Biochemist: The target is an ArsR-family DNA-binding transcriptional regulator from Rhodococcus: MPEQHTEIRRPSLPLADVLKALGDPTRLEIIRQMSVDGEVACTTLEKTLHVSKATISYHIKTLHNVDLVTIRKEGRFYFYALRADALEAYVPGFSAHLRTLPRI

The starting nanobody, numbered sequentially, is: QVQLQESGGGLVQAGGSLRLSCAASGSLSGINTMGWYRQAPGKQRELVAAITDLGSTNYANSVKGRFTISRDNAANTVYLQMNSLKPEDTAVYYCNVIDFLDDGPLEDYWGQGTQVTVSS

Structural biologist: Nothing here is measured; all structures and effects on binding are predictions.

Biochemist: Does the nanobody's threonine 52 to serine mutant retain less affinity than the start?

Structural biologist: No, it is predicted to hold more, and becomes the working design. In CDR2, Thr52 rests against target His64, whereas serine only grazes His64 and Asp67. Removing the branching methyl may relieve crowding.

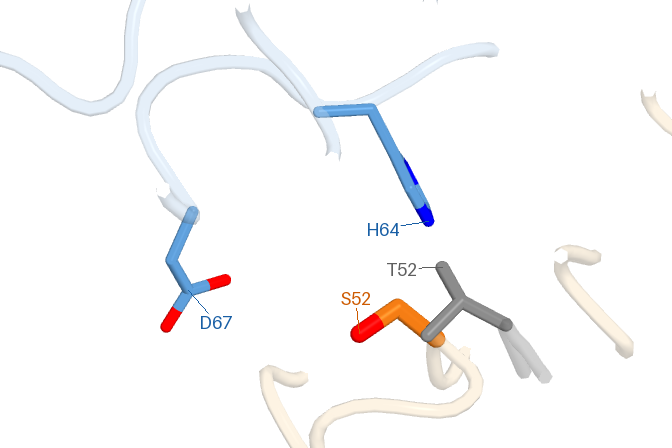
Threonine 52 to serine, old side chain gray and new orange, with target His64 and Asp67 in blue. Each close-up shows one of several predicted models, with close polar atoms joined by dashes; the discussion ignores those that don't recur across predictions.

Biochemist: With leucine 101 to threonine and aspartate 108 to glutamine, is binding tightened or loosened?

Structural biologist: Greatly loosened, by prediction, with no reliable placement. In CDR3, Leu101 only brushes target Lys61, but Asp108 salt-bridges target Lys73 and hydrogen-bonds Tyr78. Losing that charge could matter, though neither substitution is isolated.

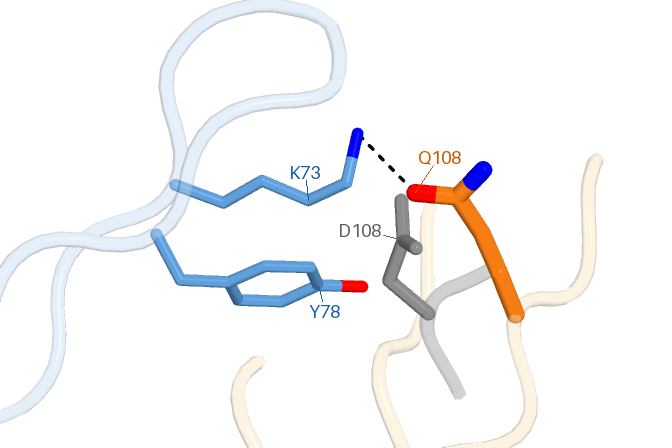
Aspartate 108 to glutamine, with target Lys73 and Tyr78.

Biochemist: If we change asparagine 58 to arginine, do we lose affinity?

Structural biologist: Yes, predicted affinity falls steeply. Asn58 in CDR2 hardly reaches target Thr70, and the mutant's position is uncertain, so the contacts offer no explanation.

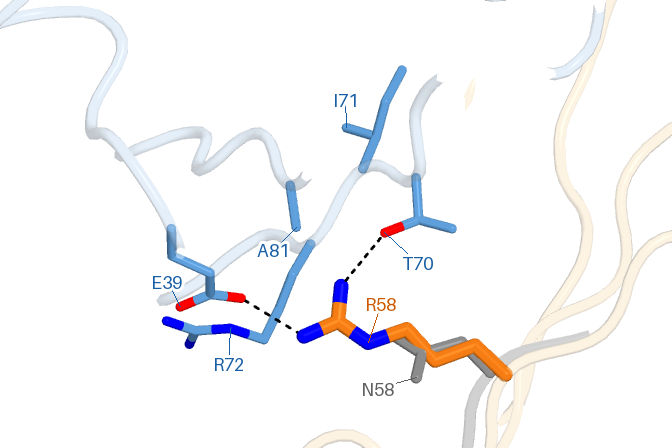
Asparagine 58 to arginine, near target Glu39, Thr70 and Arg72.

Biochemist: Tell me whether isoleucine 31 to valine with proline 105 to serine gains or loses affinity.

Structural biologist: It gains predicted affinity, and both substitutions are kept. Val31 in CDR1 leans on target Lys61 as isoleucine does. Pro105 in CDR3 lies against target Lys53, while serine just skims Ser57. Elsewhere, binder Asp102 loses its salt bridge to Lys61, binder Tyr37 its packing against Lys73, and binder Leu106 its backbone hydrogen bond to Ser57. These losses leave the gain unexplained.

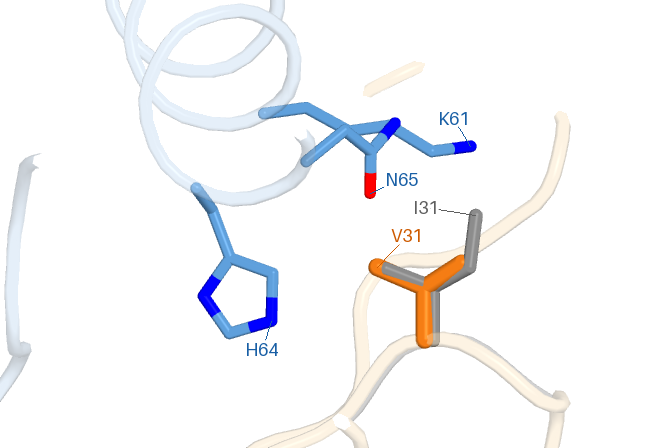
Isoleucine 31 to valine, with target Lys61, His64 and Asn65.

Biochemist: On this new working design, does asparagine 58 to arginine retain less affinity?

Structural biologist: No, about the same is predicted, so asparagine stays. Both side chains contact target Thr70. Arginine adds a hydrogen bond there and a salt bridge to target Glu39, perhaps offset by repulsion from target Arg72. Binder Gly104 and Leu106 also pick up target Ser57. This substitution's effect apparently depends on its background.

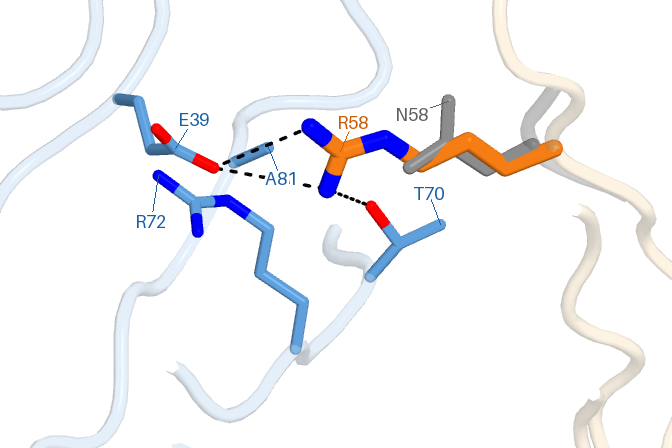
Asparagine 58 to arginine, beside target Glu39, Thr70 and Arg72.

Biochemist: With serine 52 to threonine and aspartate 53 to asparagine, is binding tightened or loosened?

Structural biologist: Loosened, in the model. Thr52 presses on target His64 and hydrogen-bonds Asp67, and binder Thr33 gains a hydrogen bond to His64. However, Asn53 loses aspartate's hydrogen bond to that histidine. This loss or the restored branching may outweigh the additions.

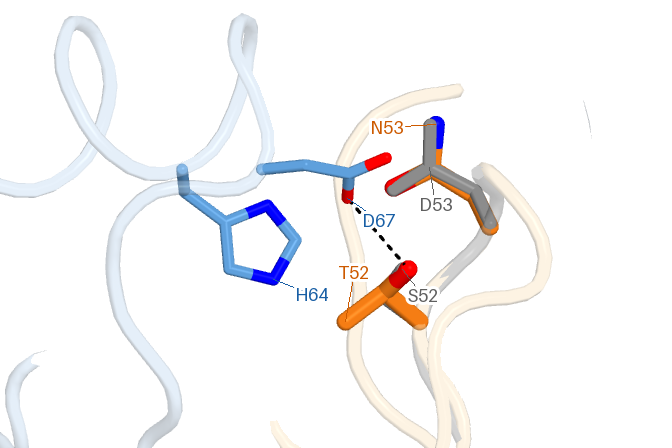
Serine 52 to threonine and aspartate 53 to asparagine, with target His64 and Asp67.

Biochemist: If we change serine 52 to valine and glutamate 107 to isoleucine, do we lose affinity?

Structural biologist: Yes, computed affinity falls sharply. Valine settles against target His64 and Thr70, while either residue at CDR3 position 107 merely grazes target Tyr78. Binder Val31 shifts from Lys61 to His64, and binder Thr33 and Ser56 gain hydrogen bonds, but Asp53 loses its bond to target His64 and Leu54 leaves target Asn65. Branching at 52 may displace neighbours, though the other substitution could contribute.

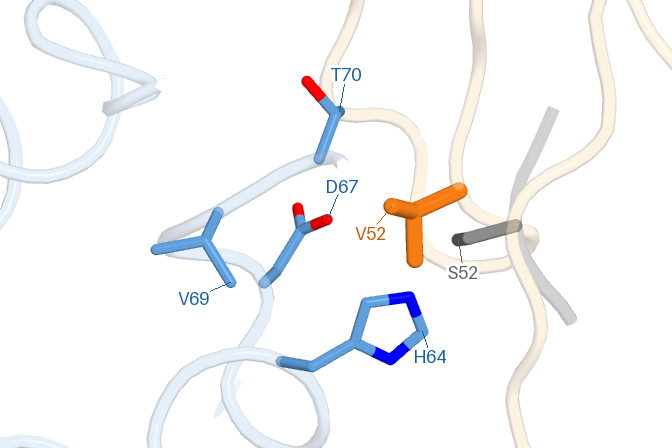
Serine 52 to valine, with target His64, Asp67 and Thr70.

Biochemist: Tell me whether threonine 33 to tyrosine with leucine 106 to isoleucine gains or loses affinity.

Structural biologist: It loses much of its predicted affinity and docks unconvincingly. Thr33 in CDR1 lightly touches target His64 and Ile71; Leu106 in CDR3 nestles against target Tyr78 and Tyr80. Either a bulky ring or altered branching could spoil the fit.

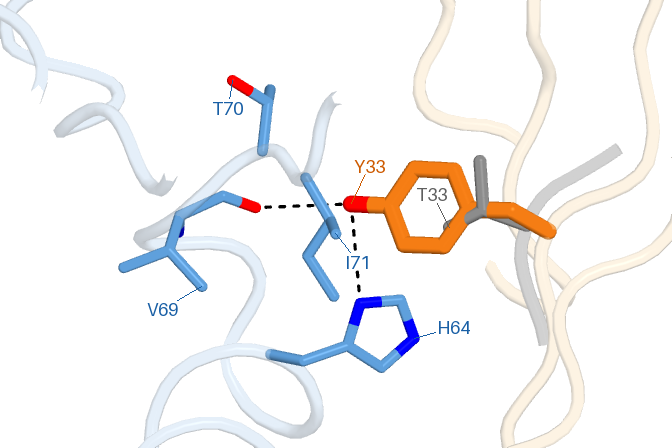
Threonine 33 to tyrosine, with target His64 and Ile71.

Biochemist: Does asparagine 58 to aspartate with phenylalanine 100 to isoleucine retain less affinity?

Structural biologist: Yes, far less is predicted, with no dependable complex. Asn58 meets target Thr70, while Phe100 in CDR3 spans target Ile60, Lys61, His64 and Ile71. Isoleucine may cover that patch poorly, or the new negative charge may be unwelcome.

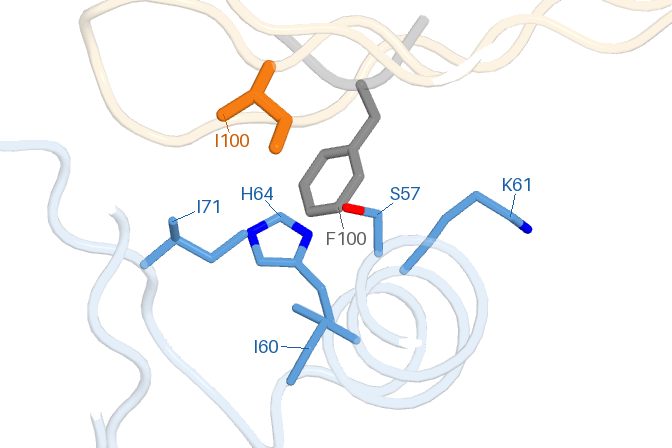
Phenylalanine 100 to isoleucine, with target Ile60, Lys61, His64 and Ile71.

Biochemist: With valine 31 to proline and leucine 106 to arginine, is binding tightened or loosened?

Structural biologist: Much loosened, the model suggests, and the placement is unclear. Proline could distort the loop where Val31 meets target Lys61, and arginine puts charge where leucine lies against the target's tyrosines.

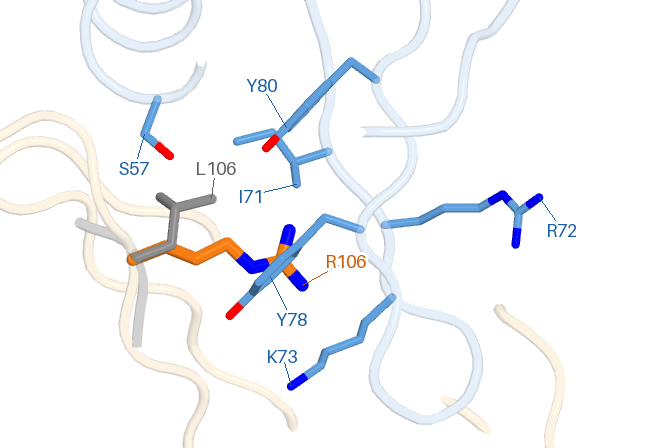
Leucine 106 to arginine, laid onto the working design's pose, with target Tyr78 and Tyr80.

Biochemist: If we change leucine 106 to isoleucine and aspartate 108 to tyrosine, do we lose affinity?

Structural biologist: Yes, expected affinity drops heavily, leaving no trustworthy arrangement. Both original residues engage target Tyr78, and tyrosine cannot replace the salt bridge to target Lys73. Either substitution might be responsible.

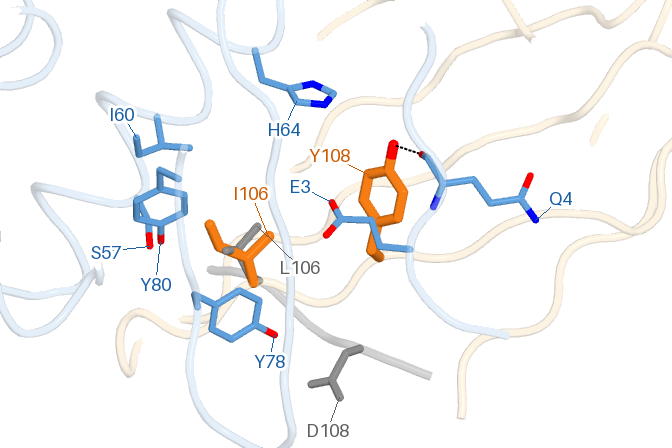
Leucine 106 to isoleucine and aspartate 108 to tyrosine, with target Tyr78 and Tyr80.

Biochemist: Tell me whether isoleucine 51 to phenylalanine gains or loses affinity.

Structural biologist: A large loss is predicted, without a clear binding mode. Ile51 in CDR2 makes no consistent target contact, so the cause may be indirect, perhaps the larger ring disturbing the loop.

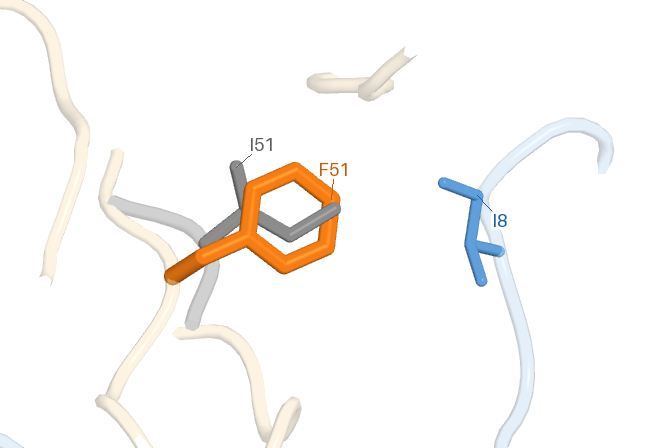
Isoleucine 51 to phenylalanine, laid onto the working design's pose, with target Ile8.

Biochemist: Does isoleucine 98 to threonine with phenylalanine 100 to glycine retain less affinity?

Structural biologist: Yes, far less in the model, which cannot place it reliably. Ile98 in CDR3 sits against target Ile71, Arg72 and Tyr78. Shrinking it and removing the Phe100 ring probably strips away central hydrophobic packing.

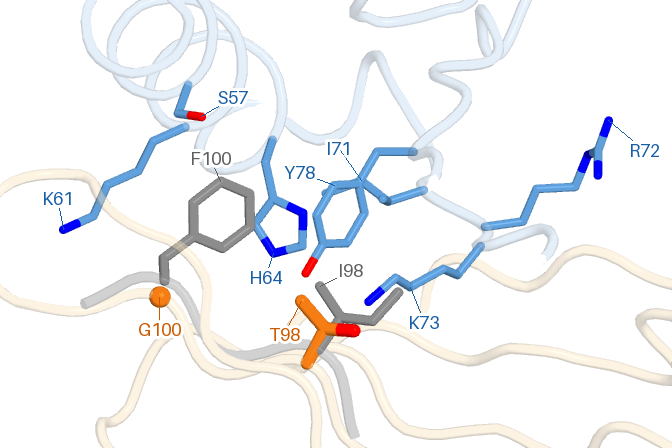
Isoleucine 98 to threonine and phenylalanine 100 to glycine, overlaid on the earlier pose, with target His64, Ile71 and Tyr78.

Biochemist: With leucine 54 to valine and isoleucine 98 to glutamine, is binding tightened or loosened?

Structural biologist: Severely loosened, by prediction, with the docking unresolved. Leu54 in CDR2 reaches target Asn65 and Asp67. Valine may fall short, and polar glutamine may suit target Ile71 poorly.

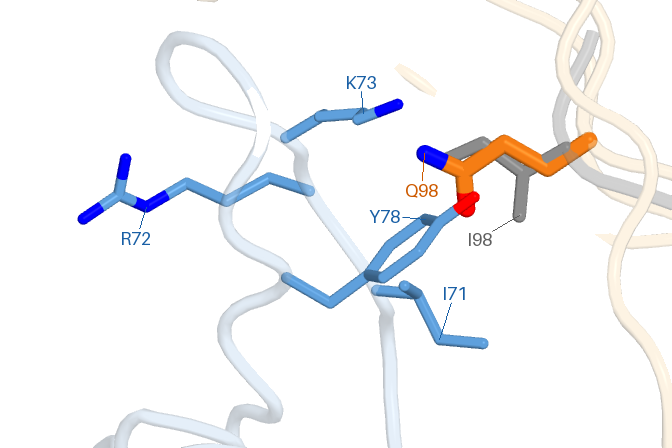
Isoleucine 98 to glutamine, overlaid on the earlier pose, with target Ile71, Arg72 and Tyr78.

Biochemist: If we change serine 52 to asparagine and leucine 101 to glycine, do we lose affinity?

Structural biologist: No, we gain predicted affinity, and both join the working design. Asn52 hydrogen-bonds target Asp67, which serine only brushes. Gly101, like leucine, scarcely meets target Lys61, and binder Leu54 loses contact with Asn65. Reaching Asp67 without branching near the backbone may help, but glycine could share the credit.

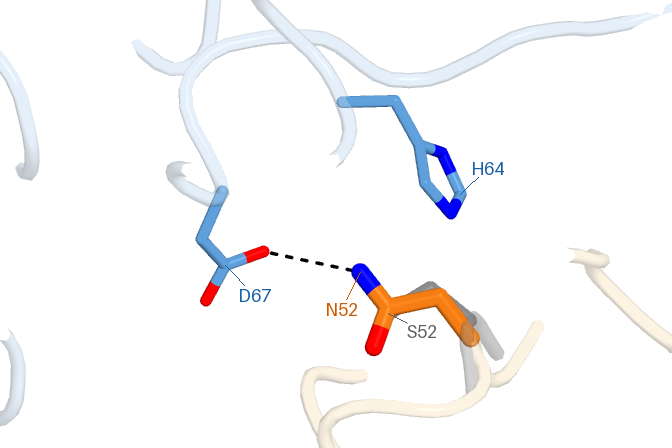
Serine 52 to asparagine, with target His64 and Asp67.

Biochemist: Tell me whether phenylalanine 100 to isoleucine with aspartate 108 to asparagine gains or loses affinity.

Structural biologist: It is predicted to lose a great deal, and finds no convincing fit. It removes both the ring against the target's helix and the charge paired with target Lys73; either could matter.

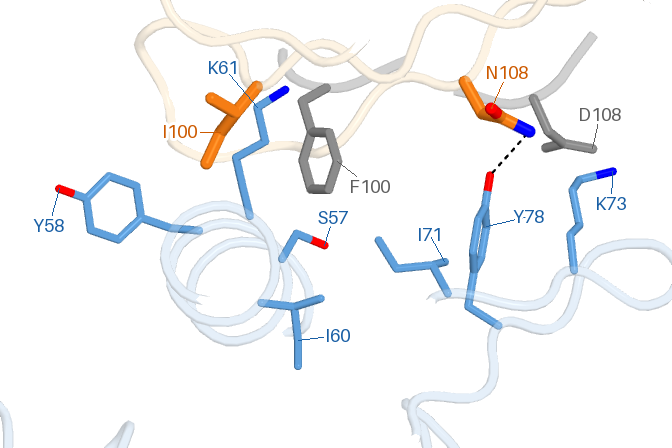
Phenylalanine 100 to isoleucine and aspartate 108 to asparagine, with target Ile60, Lys61, Lys73 and Tyr78.

Biochemist: Does leucine 54 to glutamine retain less affinity than the working design?

Structural biologist: Yes, far less is predicted, and its orientation is uncertain. Leu54 rests against target Asp67, so nonpolar packing seems important even beside that charged residue.

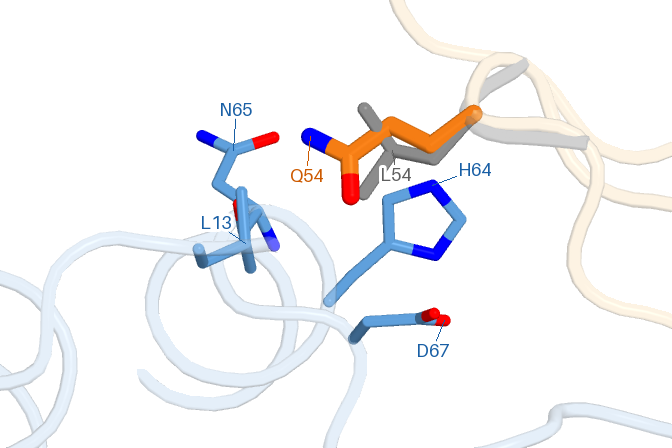
Leucine 54 to glutamine, overlaid on the earlier pose, with target Leu13, Asn65 and Asp67.

Biochemist: Which design comes out best?

Structural biologist: The one carrying Val31, Asn52, Gly101 and Ser105, predicted to bind far better than the start, with a confidently modelled interface: QVQLQESGGGLVQAGGSLRLSCAASGSLSGVNTMGWYRQAPGKQRELVAAINDLGSTNYANSVKGRFTISRDNAANTVYLQMNSLKPEDTAVYYCNVIDFGDDGSLEDYWGQGTQVTVSS

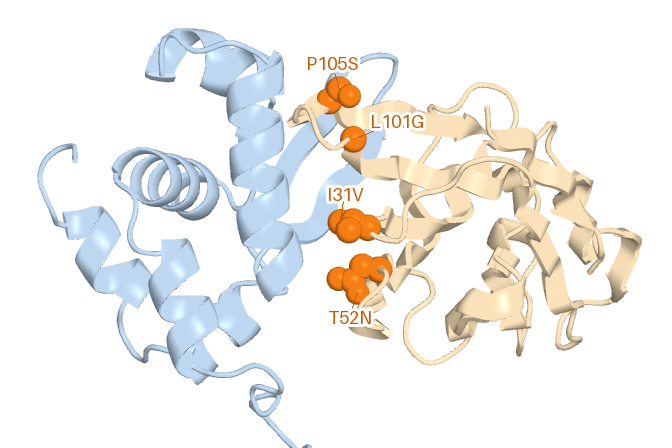
The final complex, target pale blue and binder pale orange, with side chains that differ from the start as orange spheres.

Biochemist: What does this target want from a binder?

Structural biologist: The predictions favor a hydrophobic CDR3 core: Ile98 against the target's strands, aromatic Phe100 between its helix and Ile71, and Leu106 against its Tyr78 and Tyr80. Alongside, acidic Asp108 pairs with target Lys73, and small, nonpolar Val31 meets target Lys61. In CDR2, they favor serine or asparagine at 52 near target Asp67, Asp53 bonding to target His64, and leucine at 54.

They disfavor threonine or valine at 52, a bulky ring at 51, glutamine at 54, and disturbing the core or Asp108, although much of that evidence comes from paired substitutions.